# Changes to a nanobody against a Morganellaceae recombinase domain-containing protein

The target is a recombinase domain-containing protein from Morganellaceae, possibly just one domain of it: MLAGKADIPPYTYNESAVVSVVNLVLSEGIDNERIIAERINEAGYQTKGAKAWDKHIYSAWKRHKSITGALN

The starting binder is a nanobody, numbered sequentially along its chain: QVQLQESGGGLVQAGGSLRLSCAASGSTVSDNPVTWYRQAPGKQREWVATMLENGRILYASSVEGRFTLSRDNAKNTVYLQMNSLKPEDTAVYYCNLLENLKHYWGQGTQVTVSS

The predicted pose of the binder on its target:
């Protein structure tokens, strides 16, 4: 069997890492949702669906109650 | 039962250096974000620097260029090297580990920078 053409490793979503990036950006006084989404992308993190973050995804994610105790 | 123990604080003259350690048990510093915060009397807690599990390091602008994070995965420990210390760096320094959206805190270590 040919080994070879890589199976792309599945992305493992780490919500605590995303929260930590968001907290850092907020601590800098930046609350613009487009900028926050870009900072998550720049830190190397994707969404649960292995997609890039955008302002709409970030806005919906922020409203998820399970993360609110971890922000700030 | 994640536990964090900070150490390395003390009294130092301005311009001096200290290295803080945050030793973790019950969780892994290479799998979870680890953050240093500091709090001076009468002030709100301030973010200092974060080591992300993917190896990226982020610093507050007030410490960038003077402070350096590193980690030793075999000792499950994160280090904060603090150089060119200023009286404004005087605070209790706290280590934080964020695992599964829960923050774990150490007891803090006092850093005092005299002029």
């Amino acid at each position: 069997m040919l080994a070879g053409k890589a199976d792309i490793p599945p992305y493992t979503y780490n919500e605590s890492a995303v929260v930590s990036v968001v907290n850092l950006v907020l601590s800098e006084g930046i609350d613009n949702e487009r900028i926050i989404a870009e900072r998550i992308n720049e830190a190397g993190y994707q969404t649960k669906g292995a997609k890039a973050w955008d302002k709409h995804i970030y806005s919906a994610w922020k409203r998820h109650k399970s993360i609110t105790g971890a922000l700030n | 039962q994640v536990q964090l123990q900070e150490s390395g604080g003390g009294l130092v003259q301005a311009g001096g250096s200290l290295r803080l350690s945050c030793a973790a048990s019950g969780s892994t510093v290479s799998d979870n974000p680890v953050t240093w915060y500091r709090q001076a009397p009468g002030k709100q807690r301030e973010w200092v620097a974060t080591m992300l599990e993917n190896g990226r390091i982020l610093y507050a602008s007030s410490v960038e260029g003077r402070f350096t994070l590193s980690r030793d995965n075999a000792k499950n420990t994160v280090y904060l090297q603090m150089n060119s210390l200023k009286p404004e760096d005087t605070a209790v320094y706290y280590c934080n580990l964020l695992e599964n959206l829960k923050h774990y805190w150490g007891q803090g270590t006092q850093v005092t920078v005299s002029s």

All structures and binding effects described here come from computation, and none has been measured at the bench.

1. The first round makes P33S in the binder's CDR1, where the proline rests against the target's helical residues S16, A17 and S20. In predicted binding, the variant underperforms the starting design, which remains the incumbent. The serine cannot be placed with confidence; presumably the proline ring supplies packing or loop rigidity that serine alone does not replace.

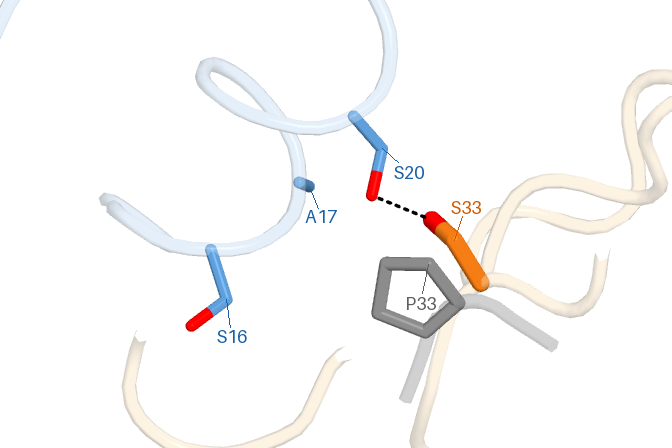
P33S beside target S16, A17 and S20, with the old side chain gray, the new one orange and target residues blue. Dashes in these pictures mark polar contacts in a single prediction; the text follows the consensus of the predictions, so the two can differ.

2. L98S changes a CDR3 leucine that lies against target S16 and V19. The predicted effect on binding is strongly negative. No reliable bound arrangement emerges, and a small polar side chain probably leaves the nonpolar surface of target V19 poorly covered.

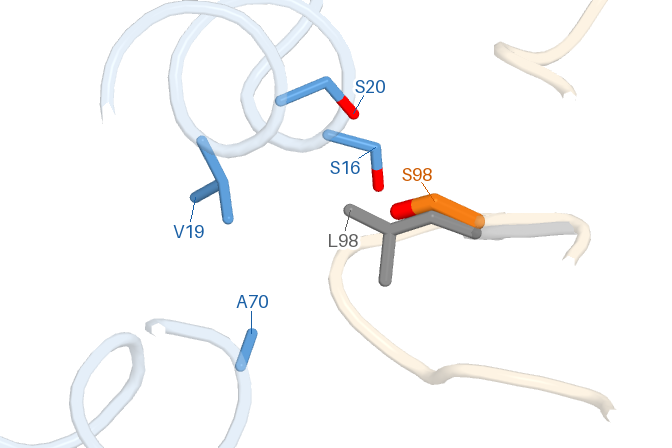
L98S, overlaid on the incumbent's pose, with target S16, V19, S20 and A70.

3. This round combines T50Y, L98F and E99A. Binder T50 in CDR2 has no consistent partner, L98 meets target S16 and V19, and E99 only grazes target S16. For this variant, modelled association is heavily disfavored relative to the incumbent. Its contacts are uncertain, and the loss cannot be assigned to any one change.

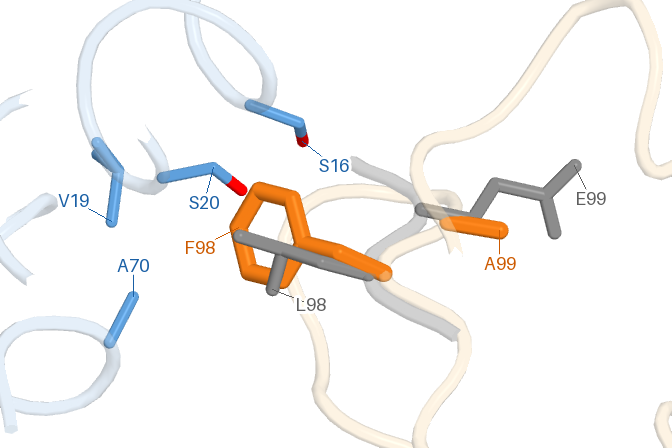
L98F and E99A, overlaid on the incumbent's pose, with target S16, V19, S20 and A70.

4. Next come P33A, R56A and E99D. Binder P33 covers target S16, A17 and S20, while E99 brushes S16. In CDR2, R56 hydrogen-bonds to the backbone of target E42 and leans on A43. Given these changes, the variant is expected to fall far short of the incumbent. It has no dependable placement, possibly because the alanines strip contacts from separate parts of the interface at once.

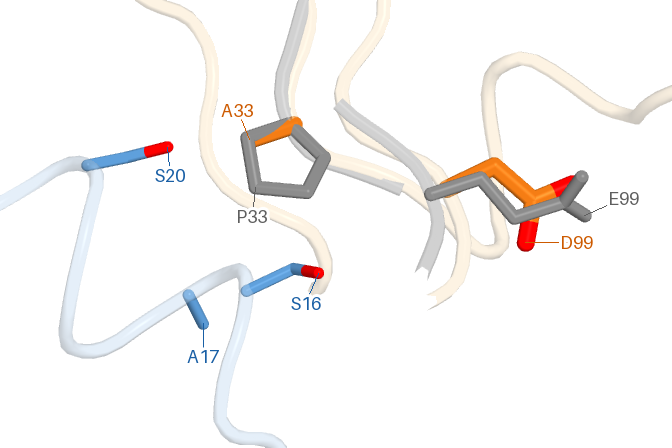
P33A and E99D, overlaid on the incumbent's pose, with target S16, A17 and S20.

5. P33Q, L101Q and H103Y alter the same proline and two CDR3 residues. Binder L101 nestles among target E15, V19, I67 and A70, its backbone hydrogen-bonded to S16; binder H103 touches target A70 and bonds to its backbone. In terms of predicted binding, this is a large step backward. The new contacts are unresolved. Putting a polar amide in leucine's largely hydrophobic niche is a plausible cost, though it is not tested separately.

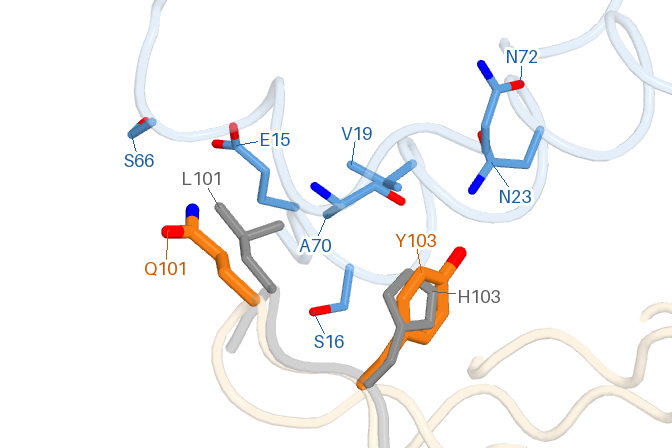
L101Q and H103Y, overlaid on the incumbent's pose, with target E15, S16, V19, S66 and A70.

6. P33Q is now paired with N54R. The proline sits on target S16, A17 and S20, while N54 in CDR2 hydrogen-bonds to the target's A43 backbone and to Y45, against which it also packs. According to the prediction, the pair makes the binder much worse at holding the target. No convincing complex results; either longer side chain might crowd its site.

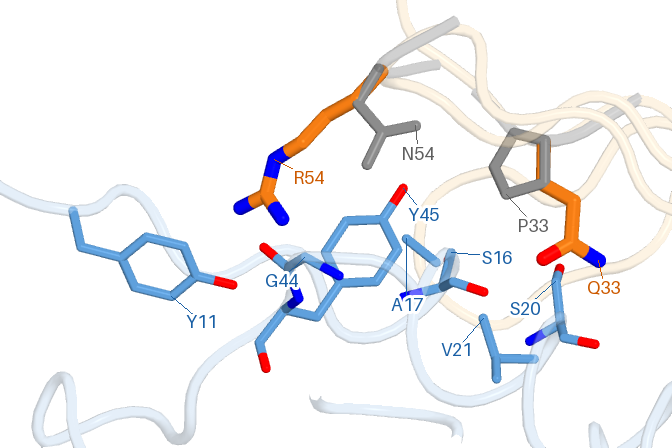
P33Q and N54R, overlaid on the incumbent's pose, with target S16, A17, S20, G44 and Y45.

7. L98V alone shortens the binder leucine that touches target S16 and V19. In computed binding, it underperforms the incumbent by a wide margin. The valine's contacts cannot be trusted, but together with L98S this suggests that the position needs reach, and that being hydrophobic is not enough.

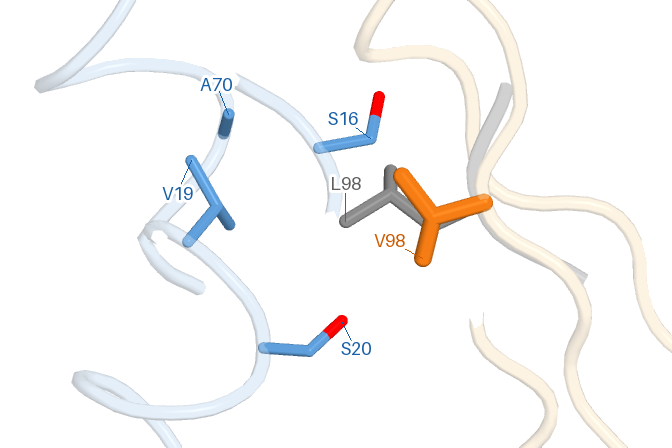
L98V with target S16, V19, S20 and A70.

8. R56Q replaces the binder arginine that bonds to the target's E42 backbone and lies along A43. The computed effect on binding is sharply negative, and the binding mode becomes uncertain. Glutamine can also donate hydrogen bonds, so arginine's length or positive charge probably matters here.

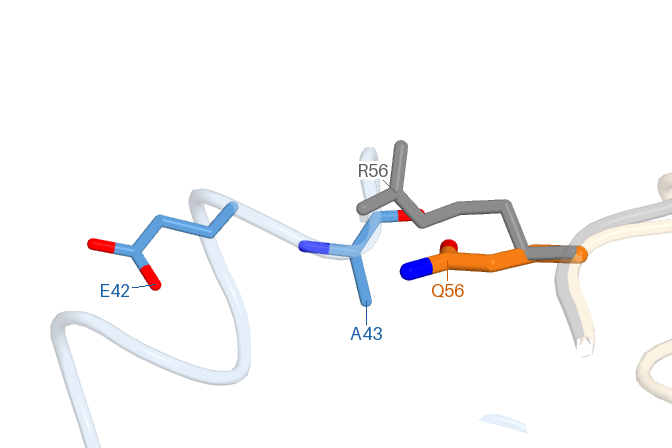
R56Q, overlaid on the incumbent's pose, with target E42 and A43.

9. L52V, R56S and L98R arrive together. In CDR2, L52 contacts target V21 and Y45, and R56 engages target E42 and A43; in CDR3, L98 covers target S16 and V19. For the binder carrying all three, predicted association is strongly disfavored relative to the incumbent. No clear docking is found. The result fits the sensitivity already seen at binder positions 56 and 98, and says little about L52V itself.

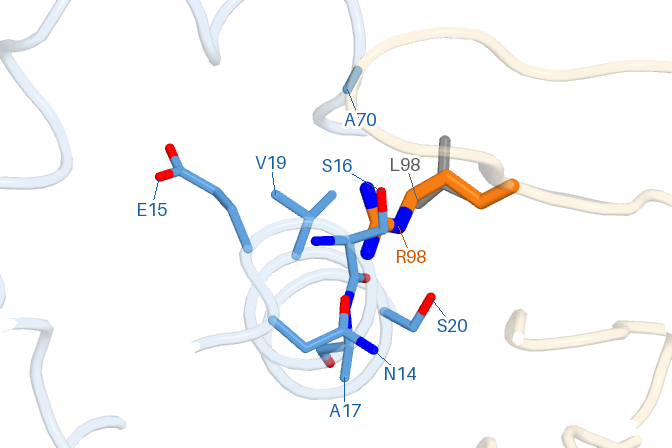
L98R, overlaid on the incumbent's pose, with target E15, S16, V19, S20 and A70.

10. This round makes D31E, P33S and T50L. Binder D31 in CDR1 skims target N14, P33 rests on target S16, A17 and S20, and T50 has no lasting contact. Given these changes, the variant is expected to surpass the incumbent in binding, and all three carry forward. Binder E31 still only skims N14, but S33 hydrogen-bonds to target S20, and L50 packs against target S20 and L24. Binder L98 also gains target S20 and L101 gains target S16, while H103 stops packing against A70. Since P33S alone was unfavorable, context evidently matters: perhaps the new leucine supplies packing that lets the serine's hydrogen bond pay off.

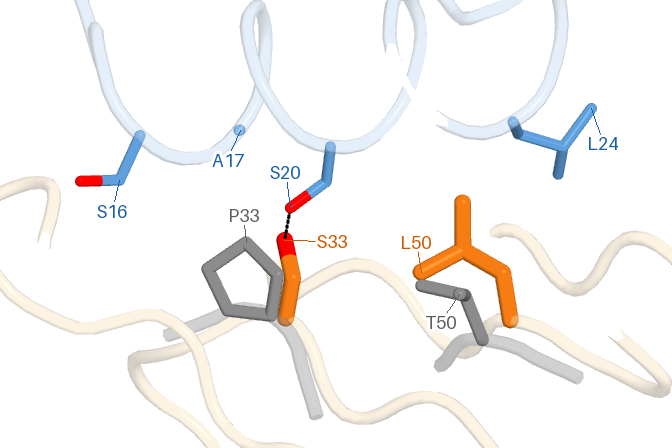
P33S and T50L with target S16, A17, S20 and L24.

11. E53P replaces a CDR2 glutamate that hydrogen-bonds to target N14 and Y45 and lies against the tyrosine. In terms of predicted binding, it is an improvement and becomes the incumbent. The proline trades those contacts for packing against target A17, and binder N54 gains a backbone hydrogen bond to target Y45. The ring probably suits the small nonpolar alanine and may hold the loop in a useful shape.

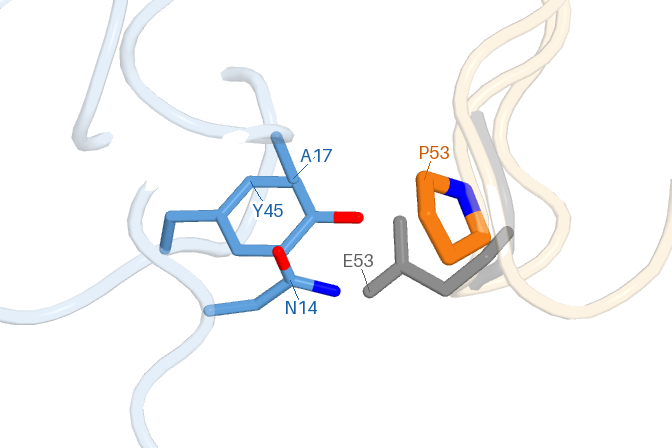
E53P with target N14, A17 and Y45.

12. L52R changes the binder leucine now lodged among target A17, V21 and Y45. According to the prediction, it leaves the binder far worse at holding the target. The arginine finds no well-defined position, most likely because this hydrophobic patch accommodates a long, charged side chain poorly.

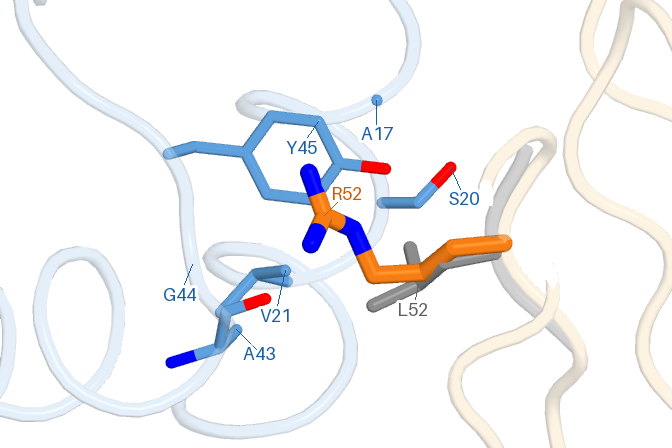
L52R, overlaid on the incumbent's pose, with target A17, S20, V21, A43 and Y45.

13. S33L, N54L and L58F follow. Binder S33 hydrogen-bonds to target S20, N54 bonds to target A43 and Y45, and L58 in CDR2 touches target L24. The set greatly underperforms the incumbent in modelled binding and gives no trustworthy complex. Leucine side chains cannot make the hydrogen bonds of serine or asparagine, a likely cost, although the three changes cannot be separated.

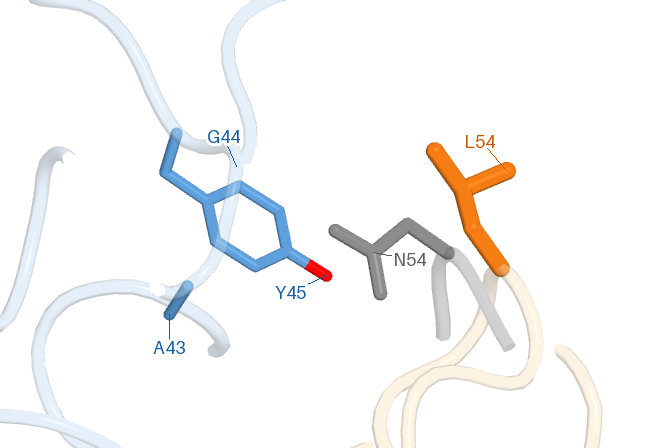
N54L, overlaid on the incumbent's pose, with target A43, G44 and Y45.

14. L58F and L98F enlarge two binder leucines, the first against target L24 and the second against target S16, V19 and S20. The predicted effect on binding is positive, and both join the incumbent. F58 keeps target L24, and F98 keeps target S16 and V19 but not S20. Binder L50 also loses target S20, while L101 and H103 release target A70. These contacts do not explain the gain; the broader rings may simply cover the nonpolar surfaces better. Each change appeared earlier in a losing set, so its companions evidently matter.

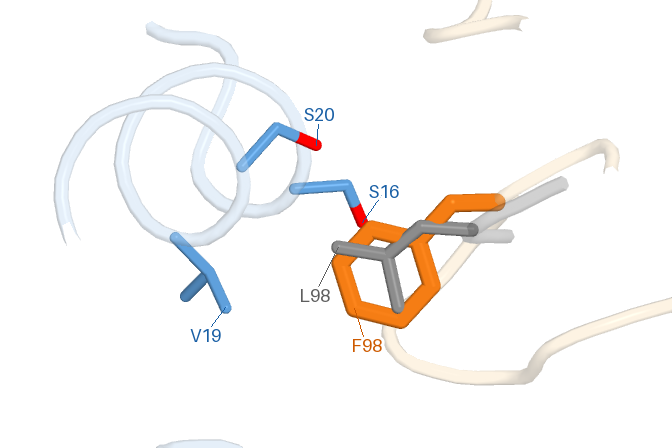
L98F with target S16, V19 and S20.

15. This round tries L50Q, R56K and F58W. Binder L50 and F58 both press on target L24, and R56 holds target E42 and A43. For this variant, computed association is greatly disfavored relative to the incumbent. With no dependable structure, added polarity or bulk beside target L24 and the loss of arginine's guanidinium group are all possible causes.

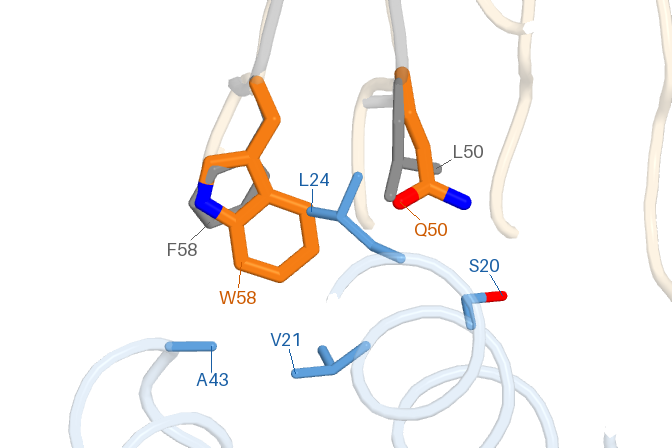
L50Q and F58W, overlaid on the incumbent's pose, with target S20, V21, L24 and A43.

16. P53S and N54L alter neighbors in CDR2: the proline on target A17 and the asparagine bonded to target A43 and Y45. Given this pair, the variant is expected to fall well short of the incumbent in binding. Its placement is uncertain, but a looser loop and the loss of the amide's hydrogen bonds could both contribute.

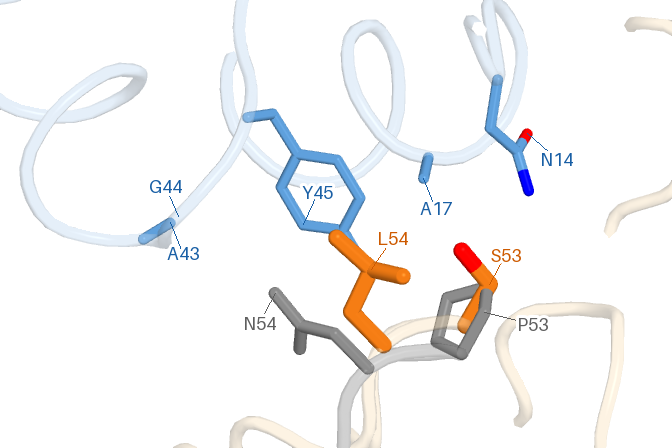
P53S and N54L, overlaid on the incumbent's pose, with target N14, A17, A43, G44 and Y45.

The best design comes from round 14, carries D31E, P33S, T50L, E53P, L58F and L98F, and is predicted to bind far better than the start, with a confidently modelled interface: QVQLQESGGGLVQAGGSLRLSCAASGSTVSENSVTWYRQAPGKQREWVALMLPNGRIFYASSVEGRFTLSRDNAKNTVYLQMNSLKPEDTAVYYCNLFENLKHYWGQGTQVTVSS

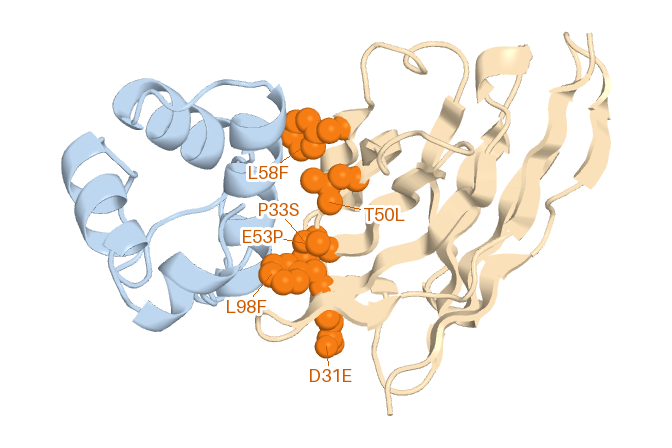
The final complex, with the target pale blue, the binder pale orange and side chains that differ from the start as orange spheres.

Against this target, the predictions favor substantial hydrophobic side chains over its helical surface. Binder W47, L50 and F58 gather around target L24; binder L52 covers target V21 and the loop residue Y45; and binder P53 meets target A17. Binder F98 and L101 cover target S16 and V19, with L101 also reaching target E15 and S66.

The favored polar contacts are specific: a small hydroxyl at binder 33 for target S20, in the company of binder L50; an asparagine at 54 for target Y45 and the A43 backbone; and an arginine at 56 for the target's E42 backbone. The backbones of binder N100 and L101 also hydrogen-bond to target S16.

Single changes argue against short side chains at binder 98, arginine at 52 and glutamine at 56. Replacing binder N54, or putting glutamine at 50 or 101, also looks unfavorable in the predictions, though that evidence comes only from combined changes.